Target: DUF2795 domain-containing protein from Armatimonadota bacterium.

Target sequence: MGGGFGAFLAHSNIVNFIKDVDFPCSKQDLINHAEDHNAPQKIIEALEKLPDKEYTSIADVTENMVKSKV

Starting nanobody, numbered sequentially along the chain: QVQLVESGGGVVQPGRSLRLSCAASGSIFGIIKMGWYRQAPGKQRELVASILSVDSSTNYADSVKGRFTISRDNSKNTMYLQMNSLKPEDTAVYYCYAFANLGYTPEDVDLEVYWGQGTQVTVSS

In silico complex, binder last:
Amino acid sequence: MGGGFGAFLAHSNIVNFIKDVDFPCSKQDLINHAEDHNAPQKIIEALEKLPDKEYTSIADVTENMVKSKV
Amino acid sequence: QVQLVESGGGVVQPGRSLRLSCAASGSIFGIIKMGWYRQAPGKQRELVASILSVDSSTNYADSVKGRFTISRDNSKNTMYLQMNSLKPEDTAVYYCYAFANLGYTPEDVDLEVYWGQGTQVTVSS
Repeated sequence: MGGGFGAFLAHSNIVNFIKDVDFPCSKQDLINHAEDHNAPQKIIEALEKLPDKEYTSIADVTENMVKSKV
Repeated sequence: QVQLVESGGGVVQPGRSLRLSCAASGSIFGIIKMGWYRQAPGKQRELVASILSVDSSTNYADSVKGRFTISRDNSKNTMYLQMNSLKPEDTAVYYCYAFANLGYTPEDVDLEVYWGQGTQVTVSS
């Protein structure tokens, strides 16, 4: 069992609310999917701040979230 | 409240290797993603590599693909960047980062990015 960084945080992890999305997709596709999976409003707000581009993977989404907080 | 401590930087000749370490402490169970940015003199900070906590999937800048490998050791709460075949253009300050949710409940989401203080890598003959 891994107890360090990378431990399971499924219920509050933004990734959980978008992991089943079909890539490639738009920002609105991410938002719609997260809403359908009952994401908290702060998750929806974080997704709304993403650039309007085609997203190709979870890694692409999360990296754009990091960039937007710089 | 995530603390990141980088180590492993230095001065090396072209073609040599270095391994950077980033030890994470504090609220580490909230970490979604970790990685490395670098900043060369006169340039903007750029992504080098990242690793996603949920499945360990990795992403690399094109300029380092095939030469650099990001990995983690969960028993030590430490992320590594193995840098092989170093070139003068890799000279930069390397920064470890963590993207984390520090919310305590499902309704209390608090997304933040934490940065280390940086470690200098210089590749020079």

All structures and binding effects described here were predicted by computation, not measured.

## Trial 1: position 30

With G30->L in CDR1, the binder's predicted affinity stayed about where it was. Glycine had only grazed target L9, and leucine packed against it. The added hydrophobic contact brought no evident gain, so the starting design remained the template, the best design so far.

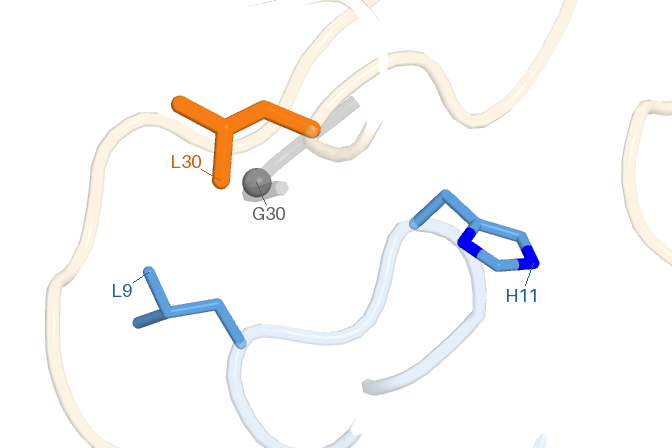
G30->L, with the old residue in gray, the new side chain in orange and target L9 and H11 in blue. These views use one predicted model apiece and draw its polar contacts as dashes; the text follows the consensus of the predictions, so the two can differ.

## Trial 2: positions 28, 32, 50 and 97

For the I28->L/I32->V/S50->A/Y97->W variant, modelled binding was worse, and the template was kept. Binder I28 had rested on target F5, and Y97 had hydrogen-bonded to target E63 and packed against V66, while binder I32 and S50 made only glancing contacts. The variant could not be placed reliably, and no single substitution could be blamed.

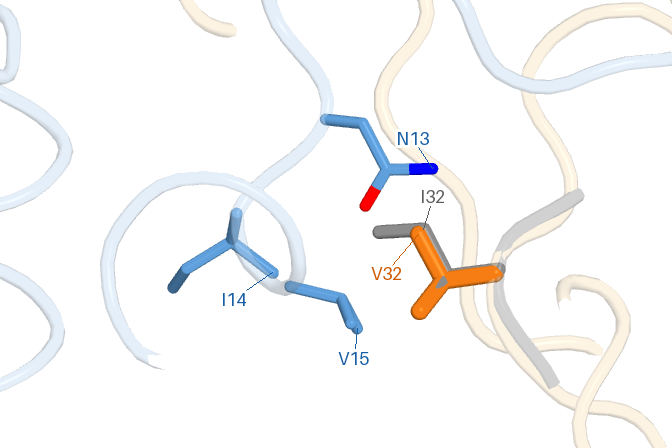
I32->V beside target N13, I14 and V15.

## Trial 3: position 111

Taken alone, L111->R in CDR3 was predicted to bind far less tightly than the template and was dropped. Leucine's backbone had hydrogen-bonded to target K69, and the variant had no dependable binding mode. Arginine could offer the same backbone bond, so the trouble may have been its long, positively charged side chain near that lysine.

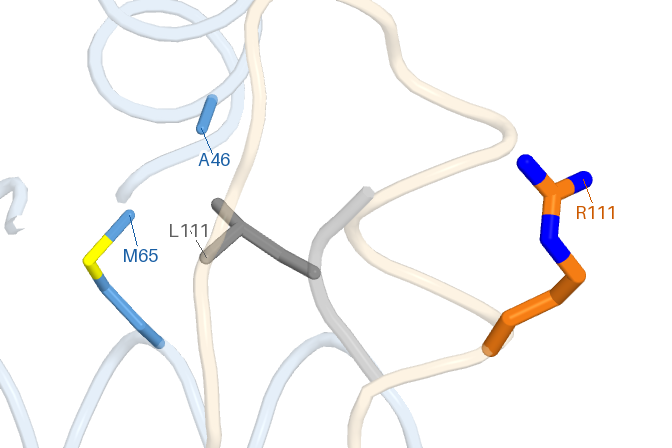
L111->R laid onto the template's pose, with target A46 and M65.

## Trial 4: positions 31, 53, 106 and 109

I31->V/S53->T/P106->V/V109->A had essentially no effect on predicted binding and was not kept. Binder V31 stayed on target F5 and added a backbone hydrogen bond to G6, while binder T53 made no lasting contact. In CDR3, position 106 moved from target H11 to S12 and P40, and the smaller A109 kept target I43 but lost P40 and K42. Gains and losses may have cancelled.

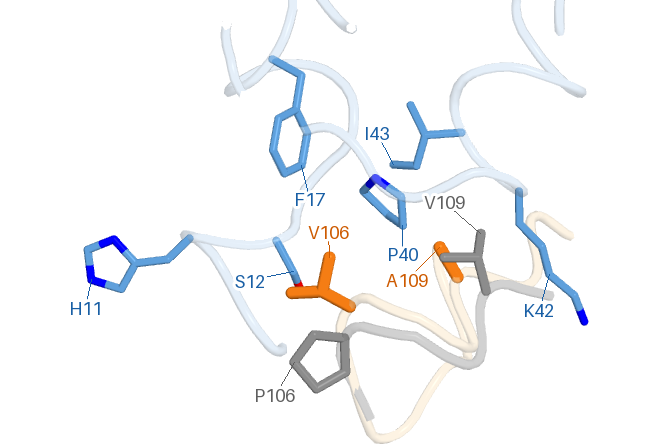
V109->A and P106->V with target H11, S12, P40, K42 and I43.

## Trial 5: position 52

With L52->I in CDR2, computed affinity was about unchanged, and the template stood. Leucine had lain against target I58 and T62, whereas isoleucine lay against I58 and A59. In this background, the target helix seemed to accept either hydrophobic shape.

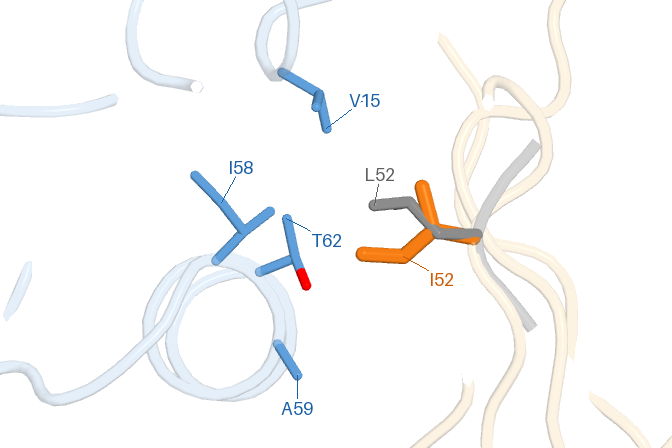
L52->I with target V15, I58, A59 and T62.

## Trial 6: position 113

For the V113->W variant, predicted binding was far worse, and the substitution was discarded. This CDR3 valine had fitted against target V66 and K69, and with tryptophan no reliable complex emerged. The large indole ring probably could not fit beside the helix.

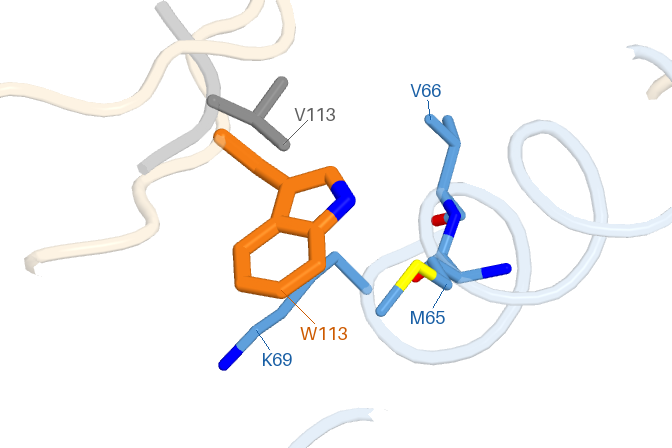
V113->W with target M65, V66 and K69.

## Trial 7: position 97

On its own, Y97->V was expected to bind far less tightly than the template and was not kept. The tyrosine, at the base of CDR3, had hydrogen-bonded to target E63 and leaned on V66. The variant's placement was uncertain, but valine has no hydroxyl and was probably too short to replace the ring's packing.

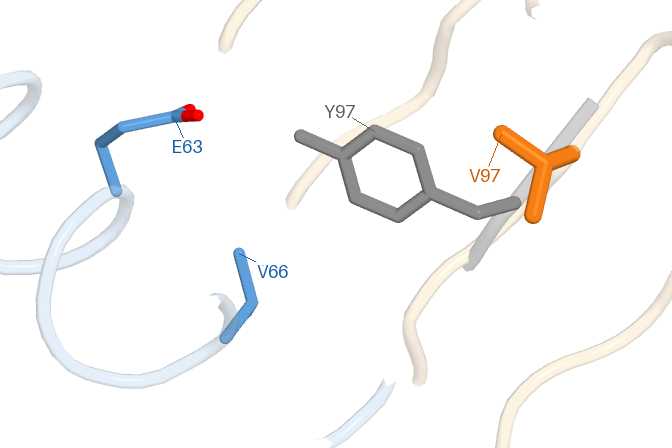
Y97->V with target E63 and V66.

## Trial 8: position 29

F29->Y in CDR1 was about neutral for predicted binding, leaving the template unchanged. Phenylalanine had brushed target G4 and L9, and tyrosine brushed L9 and H11; elsewhere, binder F99 picked up target K69. With either ring so loosely engaged, the added hydroxyl apparently had little to offer.

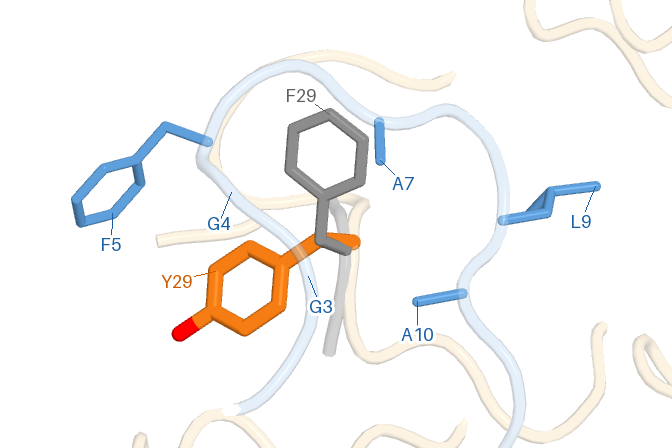
F29->Y with target G3, G4, F5, A7, L9 and A10.

## Trial 9: position 99

With F99->V in CDR3, predicted affinity fell steeply, and the template was retained. Phenylalanine had covered target M65 and V66, and the variant found no convincing position on the target. Valine is also hydrophobic, so this patch seemed to need the size or shape of the ring.

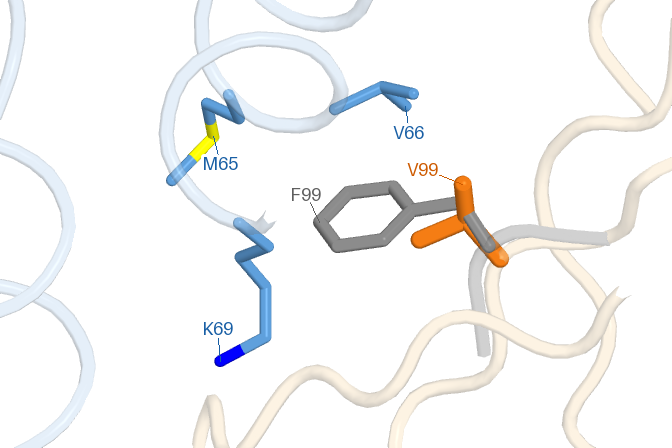
F99->V laid onto the template's pose, with target M65, V66 and K69.

## Trial 10: position 28

For the I28->V variant, modelled binding was much the same, and the template stood. The shorter CDR1 side chain gave up packing against target F5 and only skimmed G4. That contact appeared dispensable, perhaps because binder I31 also met target F5.

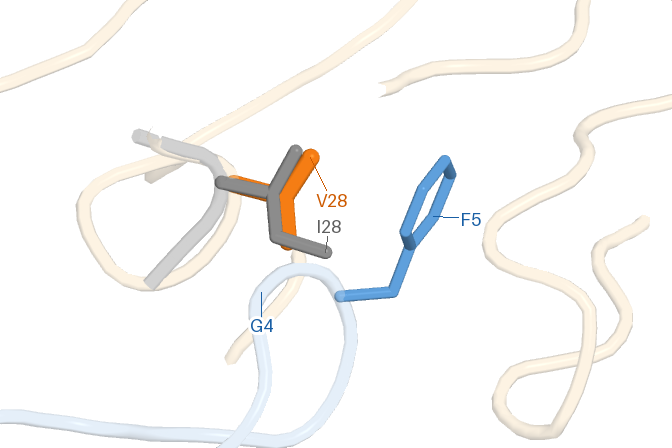
I28->V with target G4 and F5.

## Trial 11: position 33

Taken alone, K33->N in CDR1 was predicted to bind more tightly, and the variant became the template. Lysine had formed a salt bridge with target E63, hydrogen-bonded to the A59 backbone, and both bonded to and packed against T62. Asparagine kept only the hydrogen bond to T62.

Binder Y37 and Y97 also lost their hydrogen bonds to target E63, but binder I32 settled against target I14 and T62, and binder Y37 against target V70. The shorter, neutral side chain may have let the surfaces fit more closely, with packing outweighing polar bonds that must compete with water.

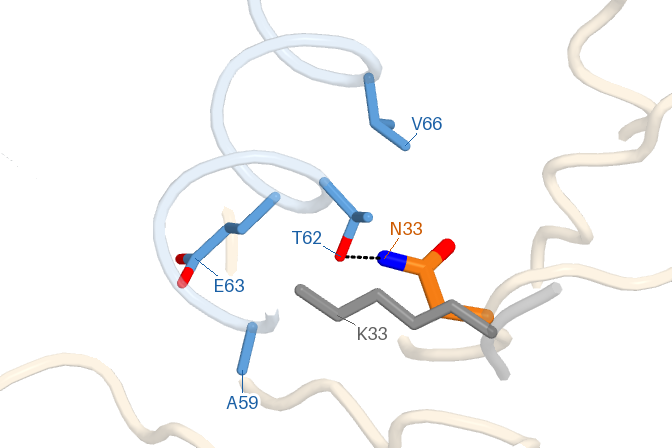
K33->N with target A59, T62, E63 and V66.

## Trial 12: positions 50, 101, 104 and 106

S50->D/N101->D/Y104->G/P106->H was favorable for predicted binding, and all four substitutions entered the template. None of the old residues had been firmly engaged. In CDR3, D101 now hydrogen-bonded to target S12, and G104 lightly touched target H11 and S12. Binder H106, whose ring can both pack and hydrogen-bond, met target F17 and P40 and bonded to the N38 backbone.

In CDR2, D50 pressed against target E63 despite their like charges. Binder I32 lost target I14, and binder V113 lost target V66. The new CDR3 contacts plausibly outweighed these costs, though no substitution was isolated.

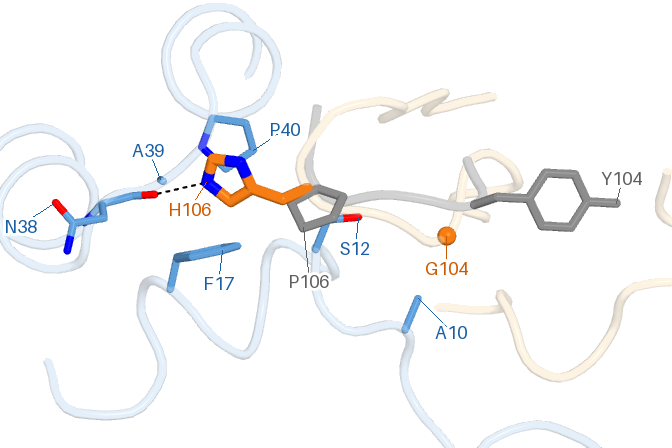
P106->H and Y104->G with target S12, F17, N38 and P40.

## Trial 13: positions 28, 50, 104 and 106

With I28->T/D50->S/G104->Y/H106->P, computed affinity fell, and the template was kept. Proline gave up histidine's hold on target F17, N38 and P40, only grazing S12 and P40. Binder T28 left target G4, and binder S50 left target E63. Relief from the like-charge pairing did not compensate, nor did a backbone bond from binder Y104 to target H11 or the return of binder V113 to target V66. This was consistent with a useful H106, but the substitutions could not be separated.

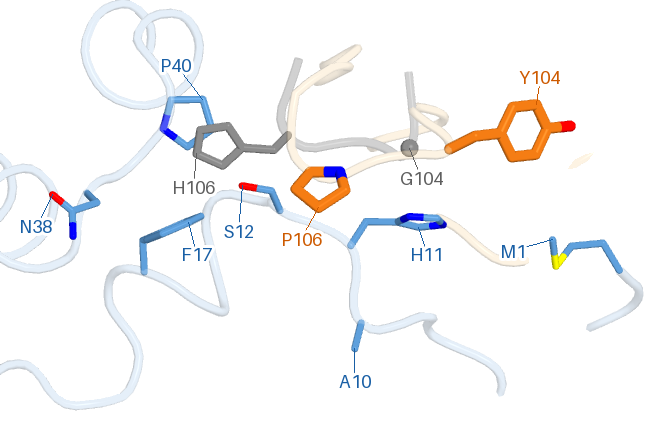
H106->P and G104->Y with target H11, S12, F17, N38 and P40.

## Trial 14: positions 29, 53, 104 and 113

For the F29->Y/S53->L/G104->Q/V113->H variant, predicted binding was far worse, and the set was dropped. Binder position 29 moved from target G4 to F8, binder L53 packed against target F5 and G6, and binder Q104 remained peripheral. Position 113 exchanged target K69 for E63 and a hydrogen bond to the M65 backbone.

The whole binder shifted, and its I32, Y37 and D50 lost their packing against target T62, V70 and E63, respectively. The new contacts may have come at the expense of the overall fit.

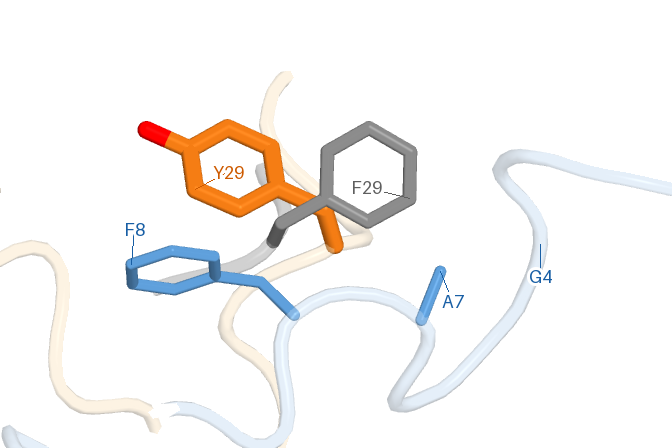
F29->Y with target G4, A7 and F8.

## Trial 15: positions 28, 29, 50 and 109

As a set, I28->Y/F29->S/D50->N/V109->L was expected to bind far less tightly than the template and was discarded. Binder Y28 hydrogen-bonded to the backbone of target G4, while binder S29 lost contact with that glycine. Binder N50 replaced the like-charge pairing at target E63 with a hydrogen bond, and binder L109 kept target K42 and I43 but lost P40.

The binder again sat differently, and its N59 and H106 lost their hydrogen bonds to target E63 and N38, respectively. A disturbed fit around target P40 may have contributed.

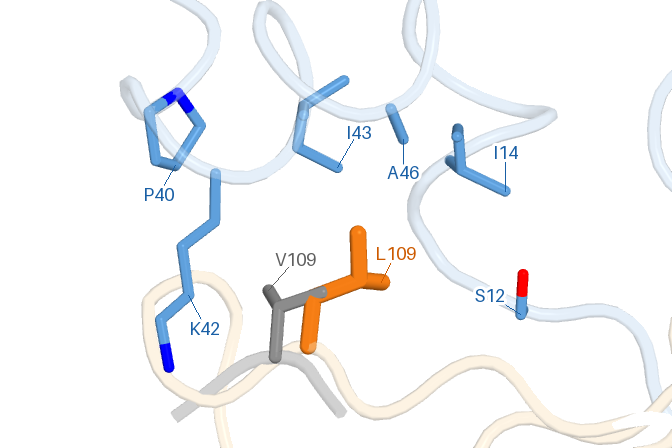
V109->L with target P40, K42, I43 and A46.

## Trial 16: position 53

S53->D in CDR2 was favorable for modelled binding and was carried into the template. Serine had scarcely reached target G6, whereas aspartate packed against it. Framework residues L4 and A24 gained contact with target F5, and binder S27 with target G3, although binder N59 lost its hydrogen bond to target E63. No salt bridge appeared, so the benefit probably came from better seating of the target's glycine-rich N-terminal loop.

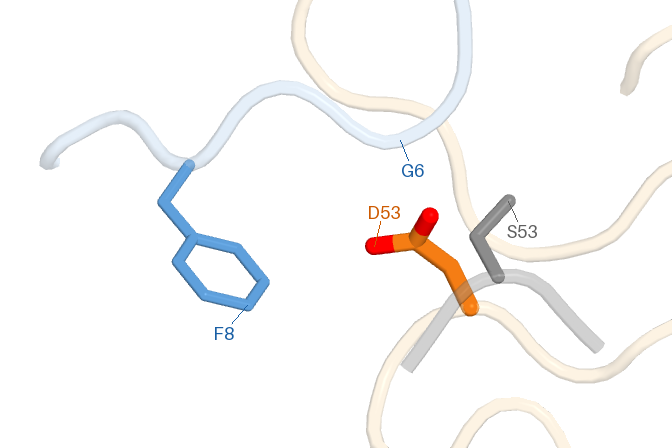
S53->D with target G6 and F8.

## Trial 17: position 52

With L52->I on the current template, predicted affinity fell sharply, and leucine was retained. Isoleucine preserved the contacts with target I58, A59 and T62 and added V15, so the local contacts did not explain the loss. Farther away, binder L4 lost target F5, and binder S27 and F29 lost target G3, despite gains at target G4 and V66. The same substitution had been neutral in trial 5, which suggested that its effect depended on the surrounding design, perhaps through the seating of the target's N-terminal loop.

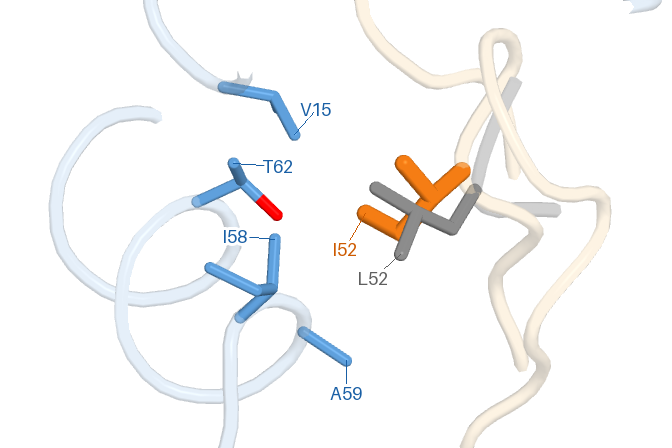
L52->I beside target V15, I58, A59 and T62.

## Trial 18: positions 32, 59, 101 and 113

For the I32->V/N59->G/D101->Y/V113->I variant, computed binding was far worse, and the template stood. Binder V32 kept target I14 and T62, binder G59 lost only faint contacts, and binder I113 added target V66. Binder Y101 replaced aspartate's bond to target S12 with bonds to the S12 and I14 backbones and packing against N13 and I43.

These contacts did not account for the decline. One possible cause was again the target's N-terminal loop, where G3 and G6 lost their packing against binder S27, F29 and D53, although binder I28 regained target F5.

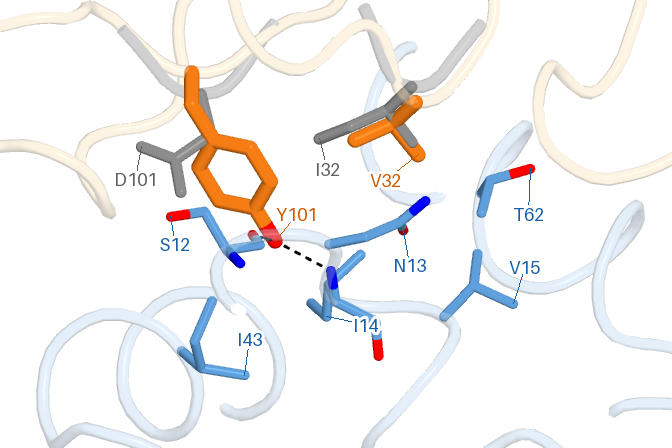
I32->V and D101->Y with target S12, N13, I14, I43 and T62.

## The final design

The best design came from trial 16. It carried K33->N/S50->D/S53->D/N101->D/Y104->G/P106->H and was predicted to bind far better than the starting nanobody, with a confidently modelled interface.

Final sequence: QVQLVESGGGVVQPGRSLRLSCAASGSIFGIINMGWYRQAPGKQRELVADILDVDSSTNYADSVKGRFTISRDNSKNTMYLQMNSLKPEDTAVYYCYAFADLGGTHEDVDLEVYWGQGTQVTVSS

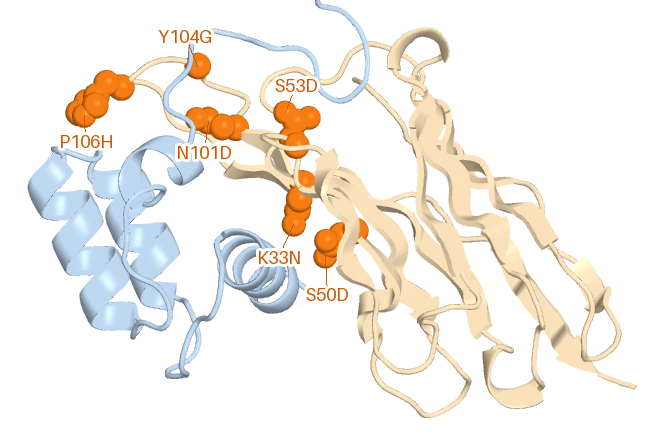
The whole final complex, with the target in pale blue, the binder in pale orange and side chains that differ from the start as orange spheres.

## What the predictions favored

Along the target stretch from I58 to V70, the predictions favored aromatic and hydrophobic packing, supplied by binder Y37, L52, Y97, F99, V113 and W115. They favored keeping the rings at 97 and 99, leucine at 52 and 111, and a compact side chain at 113. At 33, a short, neutral hydrogen-bonding partner for target T62 did better than a salt-bridging lysine.

At the target's N-terminal loop, they favored aspartate at binder 53 beside target G6, with target F5 nestled among binder L4, A24, I31, M34 and M79. Around target S12 and N38 to I43, the preferred design used hydrogen bonds from binder D101 and H106 and packing from H106 and V109. Binder D50, D101, G104 and H106 were supported only as a group.

The predictions argued against valine at 97 or 99, arginine at 111, tryptophan at 113 and, in the final background, isoleucine at 52. They also disfavored combinations that added local contacts while shifting the binder or loosening its hold on the target's N-terminal loop.